Scientist: The target is a bacterial HPr domain-containing protein.

Target sequence: MRKPSTKYCAKKTKSFKIVNNSGLHARAAAEFVKVAKKFPADIAVKKGALSVNGKSILAVLMLGAENGDTIEIEATGPKAEEALKHLEELIQAGFHE

Starting binder: SNAELRRERAALRRQLRGEMPEFLALVERHPRVPSPLARRVYELAMAGRMDEGIQAVVDQVYP

Computed backbone of the complex, before any changes:
């Protein structure tokens, strides 16, 4: 009761460089959210001081992440590590642009 | 296929409409969105001109 699994309570955080020309604009934001919504973990996406809901297309879009920027993704809850791995694969594939 | 692309675009528009309350709240607190722009975006959304409101914010955030 008092000791929830560390997988469910632990935050997993990883940073990624944006490699596609459009950044997290339009279609890339939609693809990001599509992947993020497959996982029950809470997803926050950060750039500088701004942190947005990683499961909202418009929120991700408003982050202003462009080609060459580094974003930080924080996943909390069930399957957080799996979520980060899938998001990493998407980002490194340049959102399939 | 063109039919698949049209279906995907329609689904995207529906999802964005559902996100409008959260979007408008974020616009009001966004550090790069001045208050006059936030008011204009709200008015565009209320007039059913969602795409124009979104584009205005995008232009401000992605110079």

Colleague: All structures and binding changes here are computed predictions, not measurements.

Scientist: The first candidate is L16F/H30P. Binder Leu16 packs against target Ile57 and Leu58, while His30 touches target Leu50 and Met62 and hydrogen-bonds to the latter's backbone. Is predicted binding tighter, looser or the same?

Colleague: Much looser. Phe16 keeps both partners, but Pro30 has no lasting contact and the binder shifts. Proline cannot donate a hydrogen bond and restricts the loop, which may contribute.

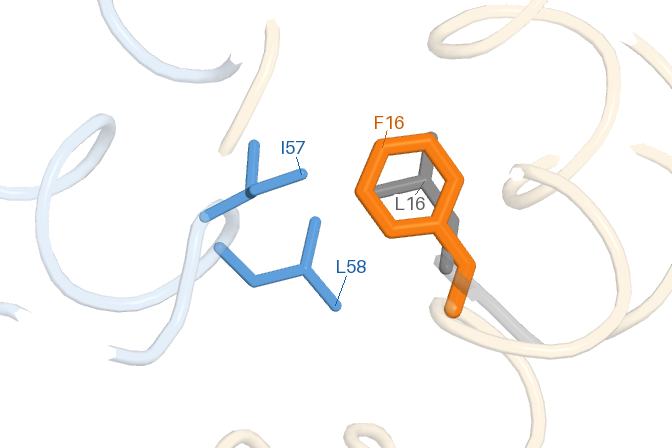
L16F beside target Ile57 and Leu58, with the old side chain gray, the new one orange and target residues blue. Here and below, any dashes link polar atoms that lie close in one sampled model; the text goes by what most predictions agree on, which may be fewer bonds.

Scientist: In F23K/V58K, Phe23 starts against target Leu58 and Met62, and Val58 against target His25 and Leu61. Is predicted binding better, or not?

Colleague: Not. It's far worse, with no reliable pose. Burying charged lysines against largely nonpolar surface is probably costly.

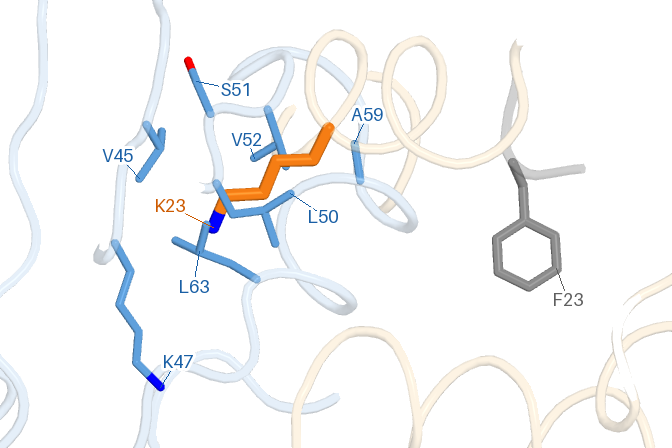
F23K overlaid on the earlier pose, near target Leu50, Val52, Ala59 and Leu63.

Scientist: Glu19 hydrogen-bonds to target Ser56 and the backbone of Ile57 and Leu58, and Glu22 to target Asn53. How does predicted affinity change with E19V/E22V?

Colleague: It falls sharply, and the placement becomes uncertain. Glu19 appears to cap the start of a target helix, where backbone NH groups need acceptors. Valine's side chain can replace none of these bonds.

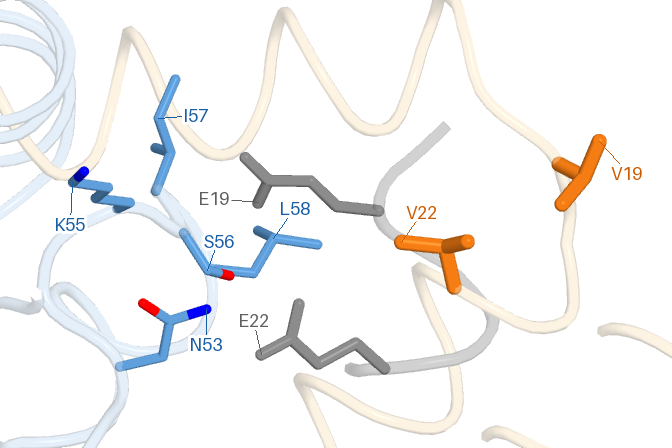
E19V/E22V overlaid on the earlier pose, near target Asn53, Ser56, Ile57 and Leu58.

Scientist: Suppose L16A/L26M were present. Leu16 covers target Ile57 and Leu58, and Leu26 meets target Val52, Ala59 and Met62. Would we expect a poorer binder?

Colleague: Yes, a far poorer one, without a dependable pose. Alanine may leave a gap, and flexible methionine may fit less snugly.

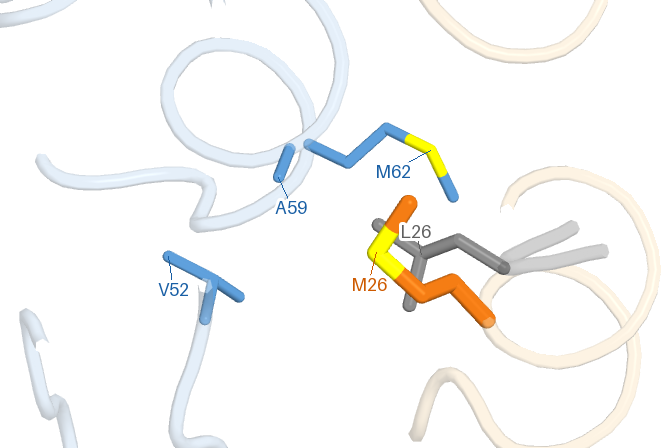
L26M beside target Val52, Ala59 and Met62.

Scientist: Gln15 rests on target Ile57, and Arg32 lies near the like-charged target Lys47. Is predicted binding lower or higher after Q15R/R32K?

Colleague: Much lower, and no clear pose emerges. Lys32 retains the positive charge, while Arg15 adds one that target Lys37 might repel.

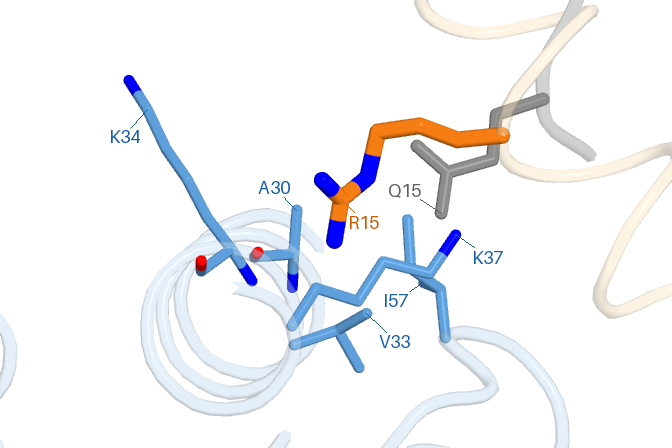
Q15R overlaid on the earlier pose, near target Val33, Lys34, Lys37 and Ile57.

Scientist: E28Q/M50E changes residues in the binder's first and third helices, neither in steady contact with the target. What's the predicted verdict?

Colleague: Tighter, so this becomes the baseline. Neither new residue engages the target, and binder Val61 loses its contact with target Met62. The contacts don't explain the gain.

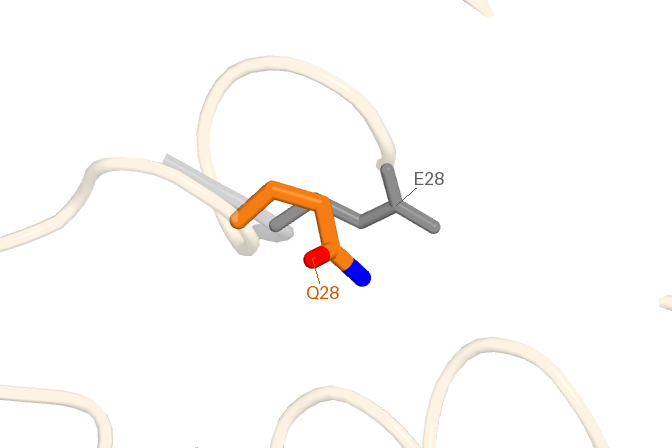
E28Q, with no target residue close enough to draw.

Scientist: With Leu16 on target Ile57 and Leu58, and Val27 on target Met62, does L16I/V27L improve predicted binding?

Colleague: No, it's about unchanged, and the baseline stays. Ile16 holds only Leu58, Leu27 just grazes Met62, and binder Val61 regains Met62. Similar aliphatic side chains seem tolerable here.

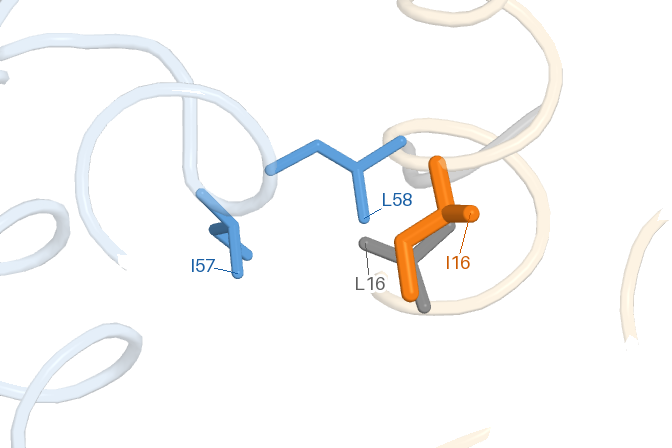
L16I beside target Ile57 and Leu58.

Scientist: Ala25 and Ala56 sit in binder helices, with no persistent target contact. Describe the predicted affinity after A25K/A56V.

Colleague: It falls. The replacements make no steady contact either, but hydrogen bonds disappear from binder Glu22 to target Asn53 and from binder Arg29 to target Ser51's backbone. The effect is presumably indirect.

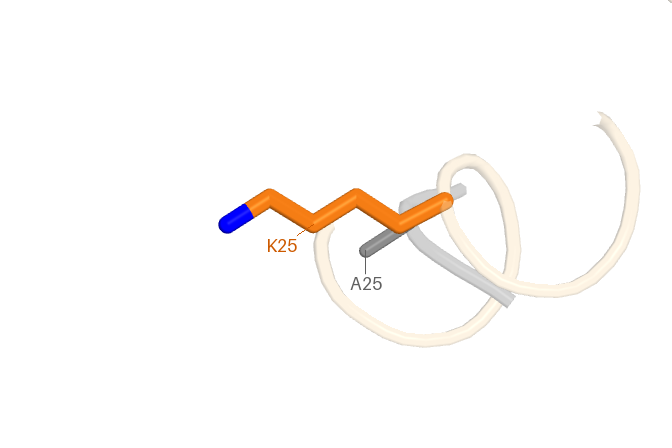
A25K, with no target residue within drawing range.

Scientist: Suppose we had E19H/F23W, replacing the glutamate bonded to target residues 56 to 58 and the ring against target Leu58 and Met62. Would predicted binding be poorer?

Colleague: Yes, far poorer, with no trustworthy pose. Histidine probably cannot reproduce the carboxylate's several bonds, and tryptophan may crowd the nonpolar patch.

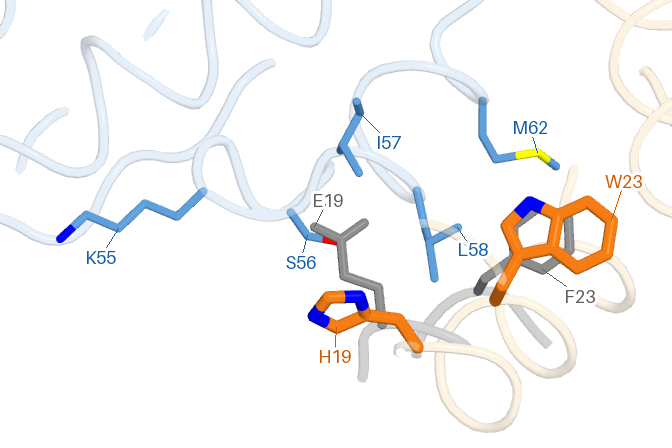
E19H/F23W near target Ser56, Ile57, Leu58 and Met62.

Scientist: E19A/Y62N changes that glutamate and Tyr62, which packs against target His25 and Glu66, among others, and hydrogen-bonds to the backbone of Leu24, Leu61 and Gly64. Is predicted binding lower or higher?

Colleague: Far lower, and the pose is unresolved. Alanine offers no side-chain hydrogen bonds, and asparagine lacks tyrosine's reach and ring. Either loss could be responsible.

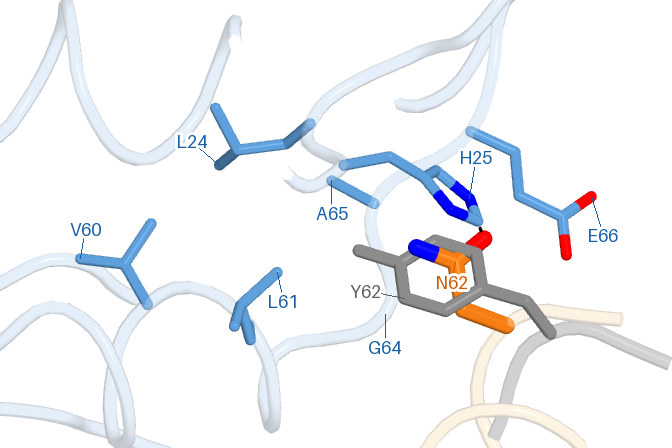
Y62N near target Leu24, His25, Leu61, Gly64 and Glu66.

Scientist: Give a predicted verdict on L16F/R29M. Leu16 lies against target Ile57 and Leu58, and Arg29 bonds to target Ser51's backbone.

Colleague: Much looser, with no convincing placement. Methionine cannot donate that bond. Both candidates with Phe16 fare badly, so its bulk is suspect, though it never appears alone.

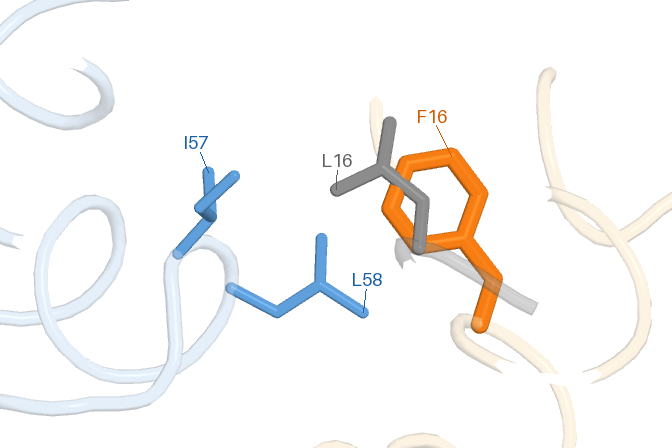
L16F next to target Ile57 and Leu58.

Scientist: Pro34 in the binder's loop and Asp51 in its third helix have no steady target partners. Is predicted binding better after P34A/D51R, or not?

Colleague: Better, yes, by a lot, and this is the new baseline. Ala34 only brushes target Met62 and Gly64, and Arg51 has no lasting contact. But the pose shifts: binder Met20 reaches target Leu58, and binder Leu37 and Ala38 meet target Leu61. The hydrogen bonds from Glu22 and Arg29 are lost, so they seem dispensable. Removing proline may free the loop and let the second helix settle against the target.

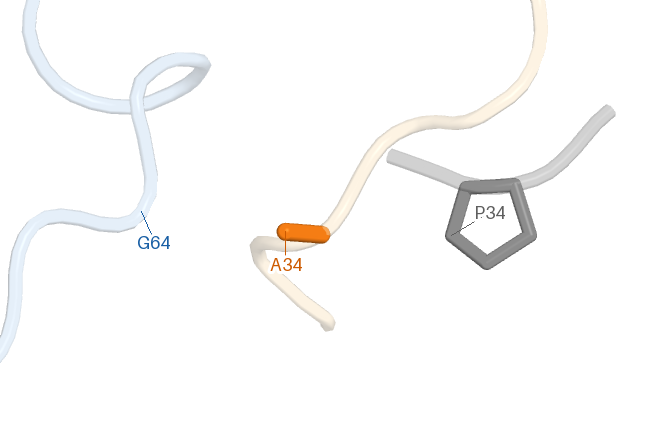
P34A near target Gly64, with the old binder overlaid on the new pose.

Scientist: Neither Gln28 nor Gln55 consistently touches the target. What happens to predicted affinity with Q28R/Q55D?

Colleague: It holds steady, so the baseline stands. Both replacements stay off the interface, where charges are probably accommodated by water.

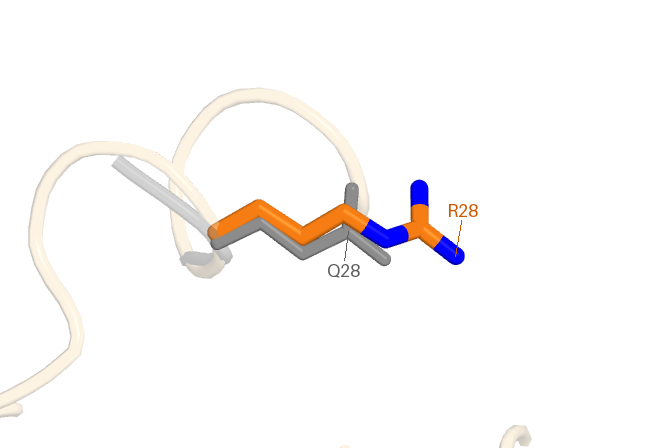
Q28R, with no target residue near enough to show.

Scientist: Val27 contacts target Met62, and Leu37 contacts target Leu61. Would V27W/L37I make a poorer binder in the prediction?

Colleague: No, about as good as before, and it isn't carried forward. Both contacts persist, binder Glu22 bonds to target Asn53 again, and binder Gln60 meets target Ala26. Position 27 apparently has room for varied nonpolar groups.

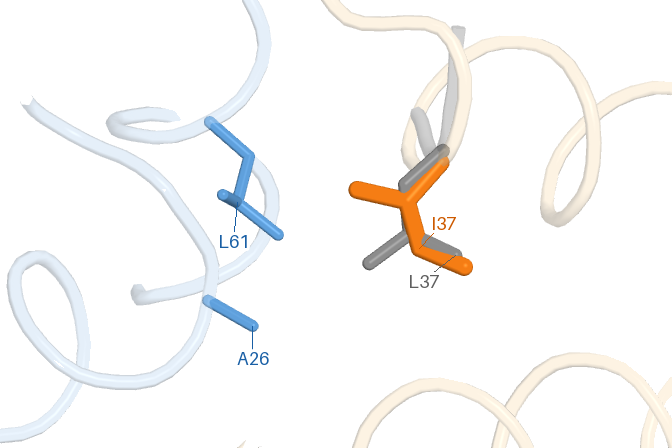
L37I beside target Ala26 and Leu61.

Scientist: Gln15 now only skims target Val33, Lys37, Lys55 and Ile57, while Ser35 sits against target Met62. Is predicted binding lower or higher after Q15W/S35L?

Colleague: Much lower, with no reliable pose. Both side chains grow, so crowding is plausible, perhaps where the loop approaches Met62.

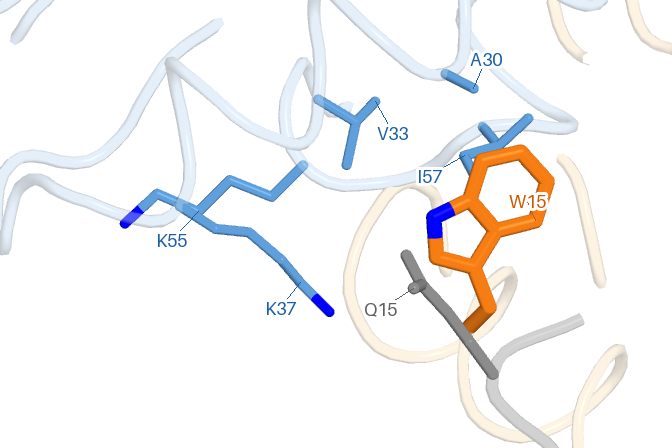
Q15W overlaid on the earlier pose, near target Val33, Lys37, Lys55 and Ile57.

Scientist: For E19L/A38M, Glu19 still bonds to target residues 56 to 58, and Ala38 rests on target Leu61 and Met62. Is the prediction tighter, looser or the same?

Colleague: Far looser, and the binder has no settled position. Leucine cannot cap the target helix, and methionine may not fit alanine's space.

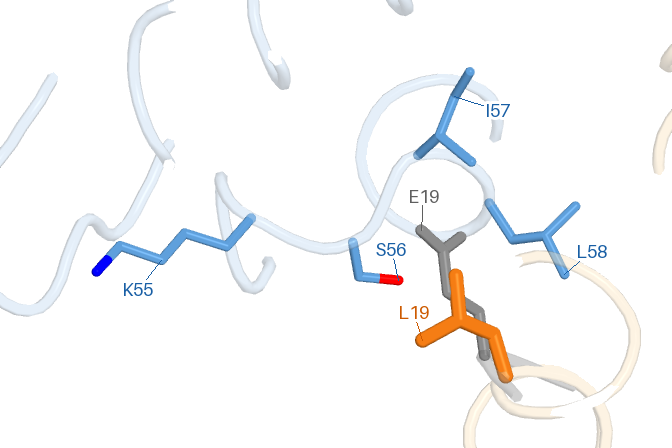
E19L beside target Lys55, Ser56, Ile57 and Leu58.

Scientist: Q15E/R51D replaces the glutamine lightly touching target Lys37 and its neighbors, and the arginine with no steady partner. Is predicted binding better?

Colleague: Not better; essentially unchanged, so the baseline remains. Glu15 forms a salt bridge with Lys37, perhaps too exposed to add much, and Asp51 stays off the target. That hints that Ala34 drove the earlier gain, although Glu15 could be masking a loss.

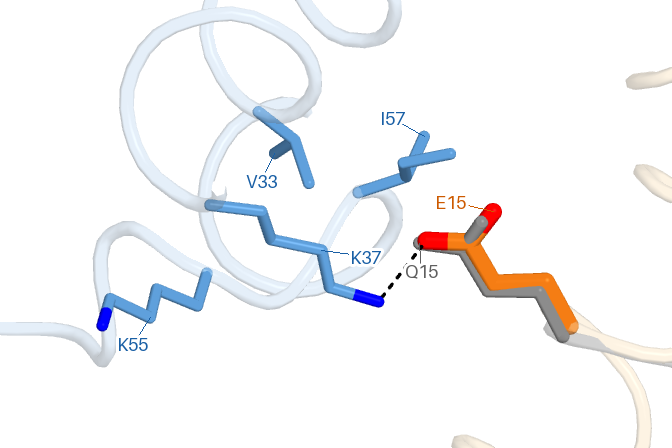
Q15E near target Val33, Lys37, Lys55 and Ile57.

Scientist: His30 touches target Leu50, and Val61 now packs against target Ala26 and Ala30. Describe the predicted affinity after H30N/V61I.

Colleague: It holds steady, and neither substitution is kept. Asn30 and Ile61 retain those partners, and binder Glu22 regains its bond to target Asn53. These modest changes seem to preserve the fit.

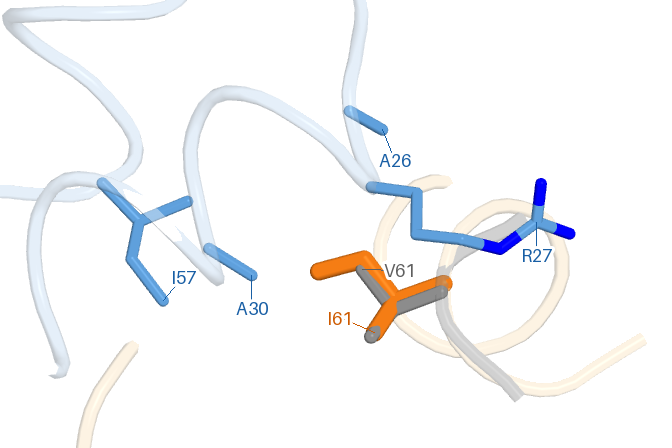
V61I near target Ala26, Arg27, Ala30 and Ile57.

Scientist: Which design is best overall?

Colleague: The one carrying E28Q/P34A/M50E/D51R, which has a confidently modelled interface and is predicted to bind far better than the start.

Final binder: SNAELRRERAALRRQLRGEMPEFLALVQRHPRVASPLARRVYELAMAGREREGIQAVVDQVYP

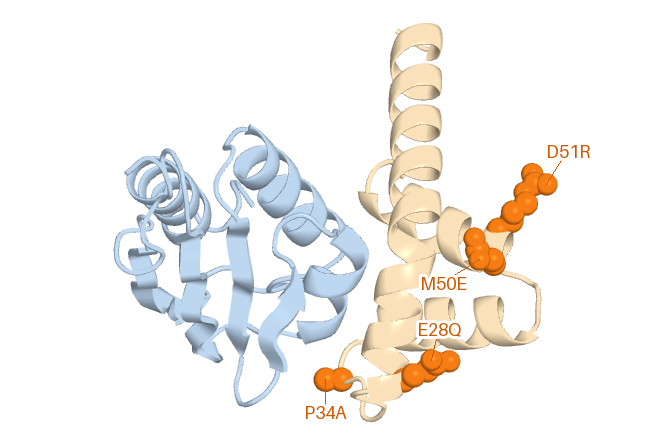
The final complex, with the target pale blue, the binder pale orange and the side chains that differ from the start as orange spheres.

Scientist: What does this target want from a binder?

Colleague: The predictions favor nonpolar cover over target Ile57, Leu58, Leu61 and Met62, supplied by binder Leu16, Met20, Phe23, Leu26, Val27, Val33, Leu37 and Ala38. Beside that patch they favor glutamate at binder position 19, bonded to target Ser56 and the adjoining backbone; every candidate replacing it fares far worse.

They also favor a medium aliphatic residue at binder position 16, alanine over proline at 34, and small residues at 35 and 38. Positions 27 and 61 accept larger nonpolar groups. Avoid charge in the nonpolar core, proline at 30, and arginine or tryptophan at 15. Because the substitutions come in pairs, each of these single-position preferences remains an inference.